User: The target is ribosome-binding factor A from the Nitrospinae/Tectomicrobia group: MQYPRAARVAELIHAELSSLLLKEVKDPRVKNVVITRVEVSRDMRLATAHFSRYGEGRGSEEEIAEGLIGLDRAVGFLRAKLGERLELRVVPNLRFLVDRGVAYSDEIERLLAGIRKRERRKKEAR

The starting design is a 64-residue minibinder: QYSPEQIQFFKKESKALRKQAKEIKRVLKKYKGGGLPKEDIEKLKSRLEMIYDVLLSNSLAINQ

Backbone model:
């Protein structure tokens, strides 16, 4: 069975976080941050919000790290505001991750395994 | 703020990611002069960047 409550809460958190970051967080490190998607755990105790930065010149490692640090410093305020605005019985903790367009996937593990296999064959070919 | 179970998850995730990052760095160094498709090199570089982002996020969560 799907977990429709978690999916609905994720949608609500996405909308509210976007509004809060635009309107109520003043930290310049979160300037130009957009929340691209939110996932909520099955027990509804952890929400992972993926973010990107917009505007020209964005994407440097320093800007991404600053955005993440700024979001993390705001997390308590954001969580408290989510609790107030969404009237949740249990308010999920927030974790922020950058959205680079490359998912955690078996693709990377398969790529590395293939490289190890080729290296092993080269050693054994003598 | 985070439960002990969530903190332990972040620690385990970080340990696994540091191990993967070490292997990726080894591969990028070994094949710097060629020997892997350009697309594979770019995928590994992008993965390494994401690993660092997660490691930073987990460190902040673990330490407050």
């Amino acid at each position: 069975m799907q977990y429709p409550r978690a999916a609905r809460v994720a949608e609500l958190i996405h909308a509210e976080l976007s509004s809060l970051l635009l309107k109520e967080v003043k930290d310049p490190r979160v300037k130009n941050v957009v929340i691209t998607r939110v996932e909520v755990s099955r027990d509804m105790r952890l929400a992972t919000a993926h973010f990107s930065r917009y505007g020209e010149g964005r994407g440097s490692e320093e800007e991404i790290a600053e955005g993440l640090i700024g979001l993390d410093r705001a997390v308590g305020f954001l969580r408290a505001k989510l609790g107030e605005r969404l009237e949740l019985r249990v308010v999920p903790n927030l974790r922020f991750l950058v959205d680079r367009g490359v998912a955690y996937s078996d693709e990377i593990e398969r790529l590395l395994a293939g490289i190890r296999k080729r290296e092993r064959r080269k050693k054994e070919a003598r | 703020q985070y439960s002990p179970e969530q903190i332990q998850f972040f620690k385990k995730e970080s340990k696994a990611l540091r191990k993967q990052a070490k292997e990726i760095k080894r591969v990028l160094k070994k094949y710097k002069g060629g020997g892997l498709p350009k697309e594979d090199i770019e995928k590994l570089k992008s993965r390494l960047e994401m690993i660092y982002d997660v490691l930073l996020s987990n460190s902040l969560a673990i330490n407050q």

How does it sit?

Expert: Every structure and binding outcome here is predicted rather than measured. Two binder helices meet the target's C-terminal helix. Binder Ile24, Val27, Tyr31 and Leu44 cover target Leu111, Leu112 and Ile115, while binder Glu23, Arg26 and Lys43 form salt bridges with target Arg116, Glu119 and Glu107, respectively.

User: As a first step, how does D53A+L56F affect binding?

Expert: Negligibly, by prediction, so the start remains the current lead. The binder docks differently, Ala53 loses the salt bridge to target Arg100, and position 56 still finds no lasting partner.

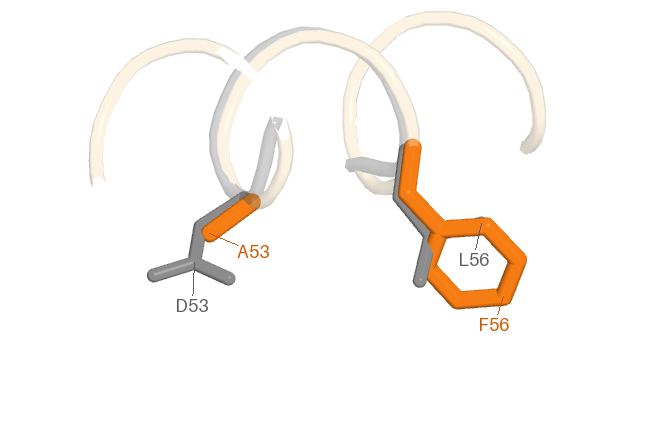
D53A+L56F, with the old binder overlaid on the new pose, old side chains gray and new orange; target residues, blue elsewhere, are too distant to draw. Dashes in these pictures mark polar contacts in a single prediction; only those that persist from model to model count as bonds in the text.

User: Is Q20A+Y31T+L44Y favourable or unfavourable?

Expert: Strongly unfavourable in the prediction. The original side chains cover target Leu111, Leu112 and Ile115. The variant cannot be placed reliably, so disruption of that hydrophobic patch is only an inference.

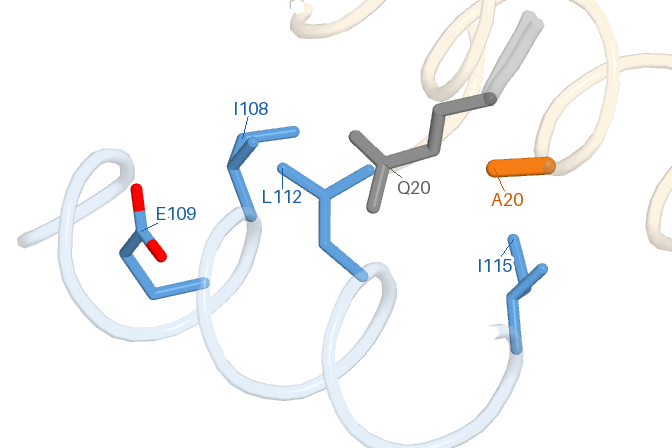
Q20A beside target Ile108, Glu109, Leu112 and Ile115.

User: Does Q6A+M50F enhance affinity over the current lead?

Expert: No, predicted affinity is comparable. As the binder shifts, position 6 trades a hydrogen bond to target Asn93 for contact with target Tyr54. Phe50 meets target Val102, as methionine does.

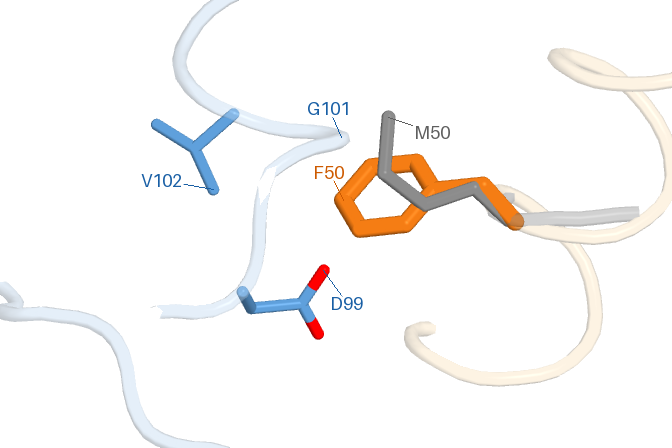
M50F near target Val102, with the old binder overlaid on the new pose.

User: Does F9E+R47Y damage the interface?

Expert: No, binding is expected to benefit, and this becomes the current lead. Tyr47 keeps arginine's contact with target Ile108 and adds target Tyr104, plausibly because a ring offers broader packing. Position 9 stays off the interface, though its contribution cannot be separated.

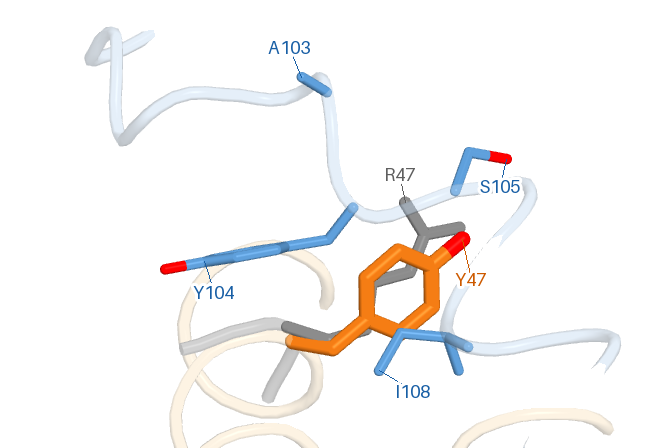
R47Y beside target Tyr104 and Ile108.

User: What is the impact of E13T+E23R+L44M?

Expert: Very negative, by prediction, with no dependable pose. The edits remove the glutamates that pair with target Arg95 and Arg116 and alter Leu44 in the hydrophobic patch. Arg23 may also repel target Arg116.

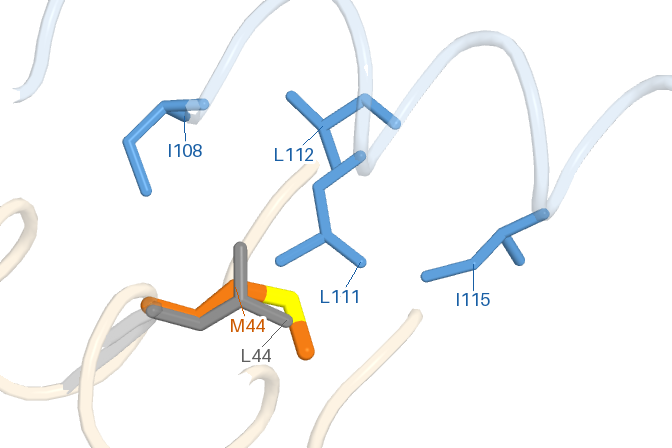
L44M overlaid on the earlier pose, near target Ile108, Leu111 and Leu112.

User: Is Q1M+P4K+S46A favourable for binding?

Expert: Favourable, as modelled, and all three carry forward. Met1 keeps the backbone hydrogen bond to target Asn93 and adds hydrophobic contact with target Val75. Ala46 now grazes target Val102, while position 4 stays free. No single edit can be credited.

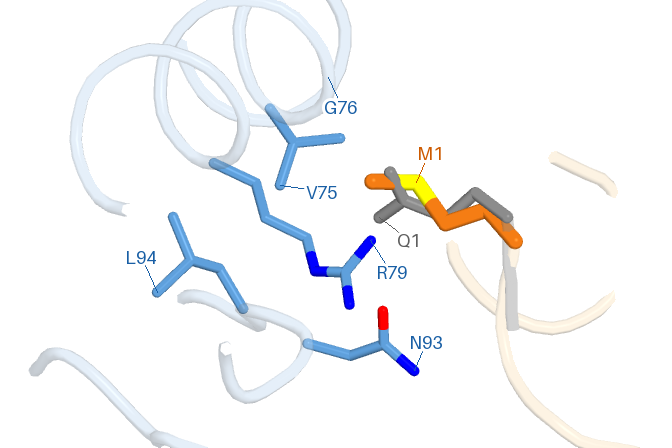
Q1M near target Val75 and Asn93.

User: Does D40V+M50F+L56F enhance affinity?

Expert: No, computed affinity is diminished. Val40 still meets target Leu111 and Phe56 adds target Ile69, but position 50 lets go of target Val102 and Tyr104, which may outweigh that gain.

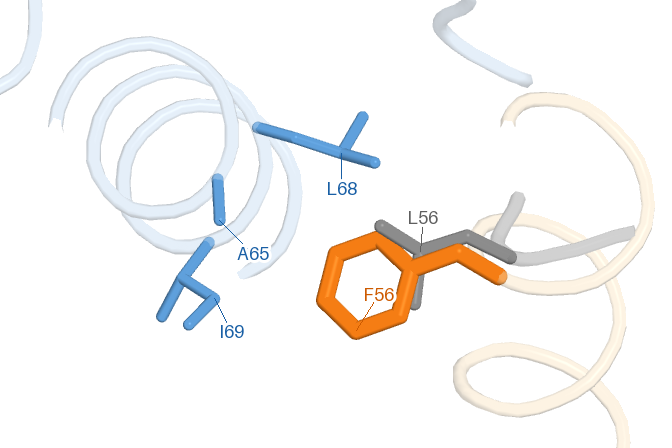
L56F beside target Ala65, Leu68 and Ile69.

User: Would D53A+L56F+S57V harm the interface?

Expert: No, predicted binding holds, and the current lead stays. Ala53 gives up the salt bridge to target Arg100, and Val57 the hydrogen bond to target Phe96's backbone. The binder shifts, bringing Phe56 onto target Ala15 and Ser18 and Val57 onto target Leu22, perhaps compensating.

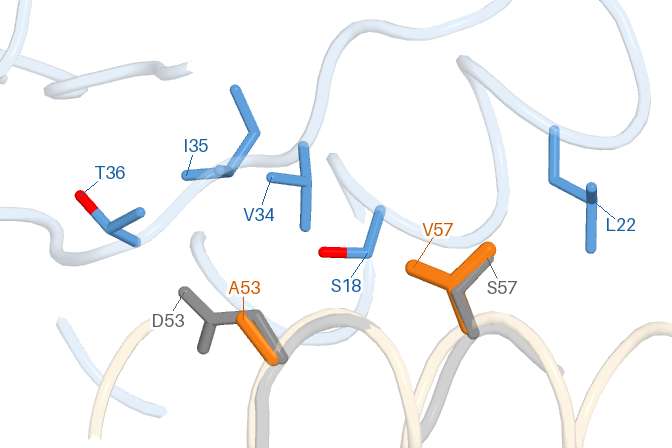
D53A+S57V near target Leu22 and Thr36, with the old binder overlaid on the new pose.

User: How would you describe the impact of I41R+M50F+D53A?

Expert: Negative, according to the prediction. In a shifted pose, Phe50 exchanges target Tyr104 for target Ser52 and Tyr54, Ala53 loses target Arg100, and position 41 remains unengaged. These contacts do not clearly explain the decline.

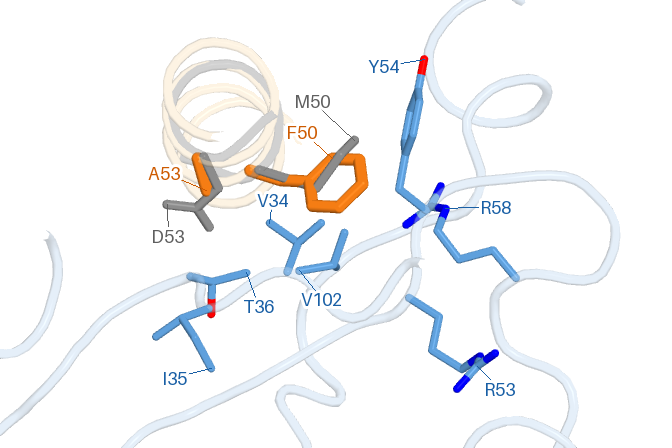
M50F+D53A near target Thr36, Tyr54 and Val102, with the old binder overlaid on the new pose.

User: Is Y2M+E23N favourable or unfavourable?

Expert: Unfavourable, as computed. Met2 loses tyrosine's packing against target Leu46 and Leu94 and its hydrogen bond to the latter's backbone. The shorter, neutral Asn23 cannot keep the salt bridge to target Arg116. Either loss could matter.

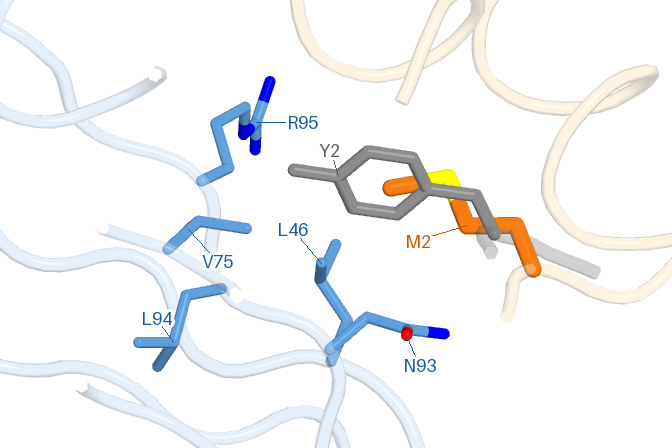
Y2M beside target Leu46, Asn93 and Leu94.

User: Does Y2F+K43A+M50F bind more tightly than the current lead?

Expert: No, it is predicted to bind more weakly. Phe2 keeps its packing but loses the hydrogen bond to target Leu94, Ala43 forfeits the salt bridge to target Glu107, and Phe50 loses target Tyr104. The cost may be shared.

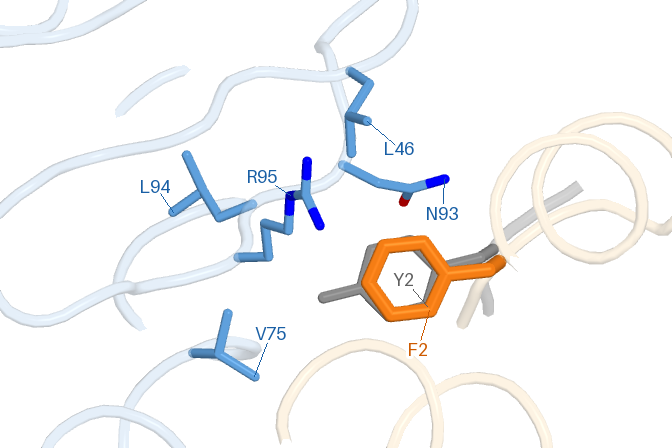
Y2F beside target Leu46, Asn93 and Leu94.

User: Does Q20Y+R26Y+N58K damage the interface?

Expert: Yes, modelled binding suffers badly, and no trustworthy pose emerges. The original residues make polar links to target Glu109, Glu119 and Arg95, respectively. The tyrosines may be poor substitutes, and Lys58 could face a like charge.

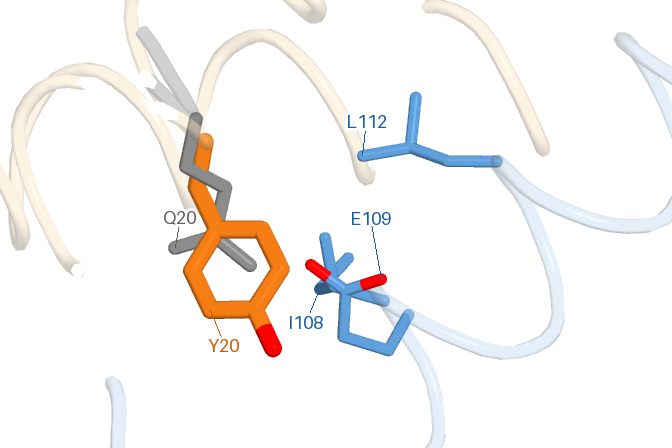
Q20Y overlaid on the earlier pose, near target Ile108, Glu109 and Leu112.

User: What impact does K25I+D53A+N58L have?

Expert: Positive, by prediction, making this the current lead. Ala53 and Leu58 surrender polar links to target Arg100 and Arg95, while position 25 stays off the interface. The binder shifts, setting its Phe10 against target Leu22 and its Leu17 against target Tyr54. That packing may explain the gain, but D53A also appears in neutral and weaker variants.

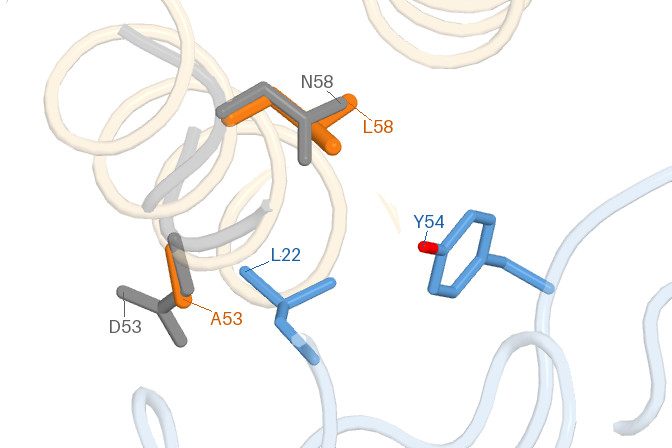
D53A+N58L near target Leu22 and Tyr54, with the old binder overlaid on the new pose.

User: Is the step Y2F+K30E+A61G favourable or unfavourable?

Expert: Neither; the prediction looks neutral, so it is not kept. Phe2 meets target Leu22 and Lys23 as tyrosine does, and Gly61 loses only a glancing contact. Glu30 drops the salt bridge to target Glu119, suggesting that pairing is dispensable.

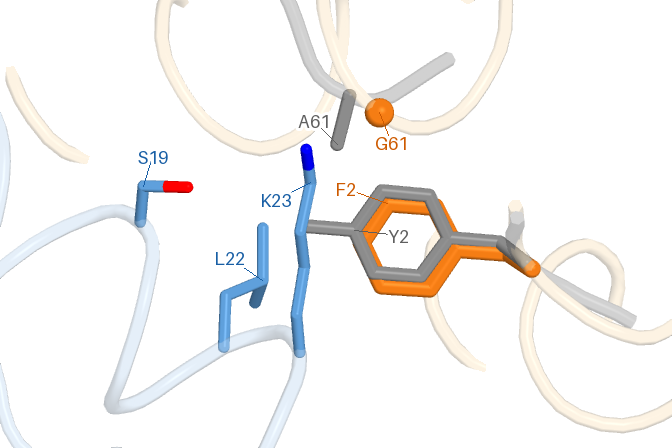
Y2F+A61G near target Ser19, Leu22 and Lys23.

User: Does Q8K+M50Y+S57V enhance affinity?

Expert: Yes, predicted affinity is enhanced, and this becomes the current lead. Tyr50 retains target Val34 and Val102, adds target Ser52 and hydrogen-bonds to target Arg58. A ring with a polar tip seems suited to this mixed surface, although the edit is not isolated. Val57 only brushes the target, and position 8 stays clear.

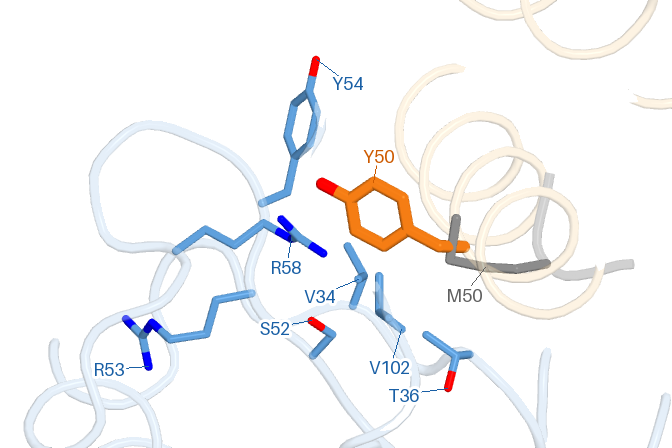
M50Y among target Val34, Ser52, Arg58 and Val102.

User: Would R26M+L44P harm the interface?

Expert: Yes, binding is expected to suffer greatly. Met26 loses the salt bridge to target Glu119. Pro44 keeps target Ile108 but loses target Leu111 and Leu112, and proline may also distort the binder's second helix.

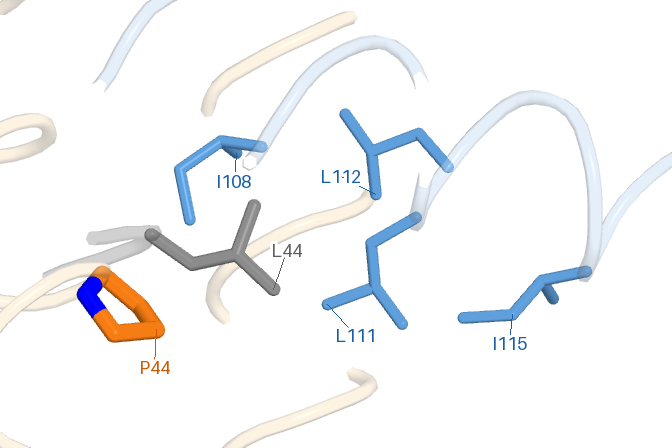
L44P facing target Ile108, Leu111 and Leu112.

User: How does Y31R+Q64R affect binding?

Expert: Very negatively, as modelled. Arg31 keeps neither tyrosine's packing against target Ile115 nor its hydrogen bond to target Glu119. That looks costlier than Arg64 loosening contact with target Lys23, though both change together.

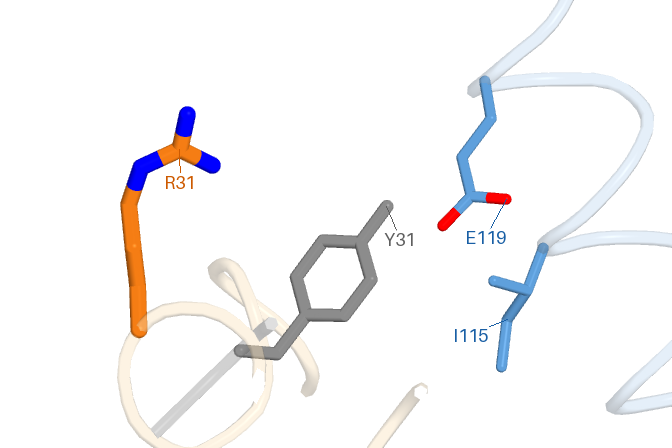
Y31R near target Ile115 and Glu119.

User: Is L17V+R26N+A46W favourable or unfavourable?

Expert: Strongly unfavourable, by prediction. Trp46 gains packing and a hydrogen bond at target Asp99, and position 17 still skims target Tyr54. However, Asn26 loses target Glu119 and binder Tyr31 comes off target Ile115, losses that may outweigh the new contacts.

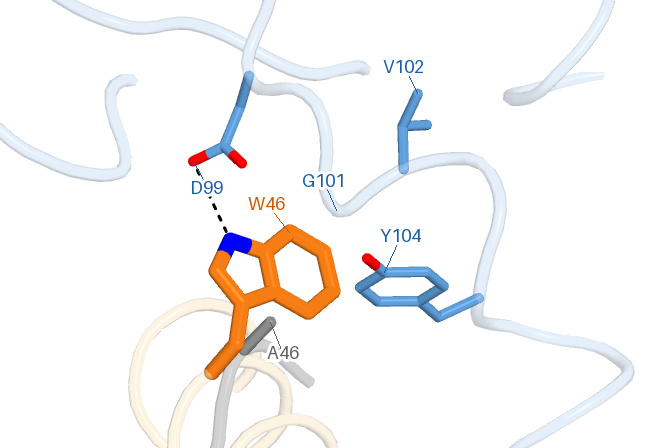
A46W beside target Asp99, Gly101 and Val102.

User: Which design is best overall?

Expert: The lead completed by Q8K+M50Y+S57V, which has a confidently modelled interface and is predicted to bind far better than the start: MYSKEQIKEFKKESKALRKQAKEIIRVLKKYKGGGLPKEDIEKLKAYLEYIYAVLLVLSLAINQ

It carries Q1M+P4K+Q8K+F9E+K25I+S46A+R47Y+M50Y+D53A+S57V+N58L.

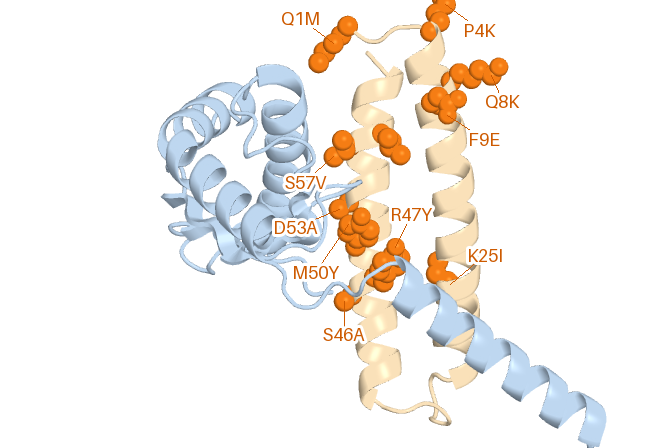
The final complex, with the target pale blue, the binder pale orange and side chains that differ from the start as orange spheres.

User: What does this target want from a binder?

Expert: The predictions favour hydrophobic cover for target Ile108, Leu111, Leu112 and Ile115, supplied by binder Ile24, Val27, Tyr31, Leu36 and Leu44. Around it they favour complementary charges: an acid at binder position 23 for target Arg116, and bases at 26 and 43 for target Glu119 and Glu107. Tyrosines at binder positions 47 and 50 extend the interface over the loop around target Val102, and nonpolar residues at 53, 57 and 58 accompany the best pose.

They argue against replacing binder Gln20, Arg26, Tyr31 or Leu44, since every step doing so fares far worse, albeit alongside other edits. Phenylalanine at binder position 50 never accompanies a gain, and new contacts elsewhere seem a poor trade for those on the target's C-terminal helix.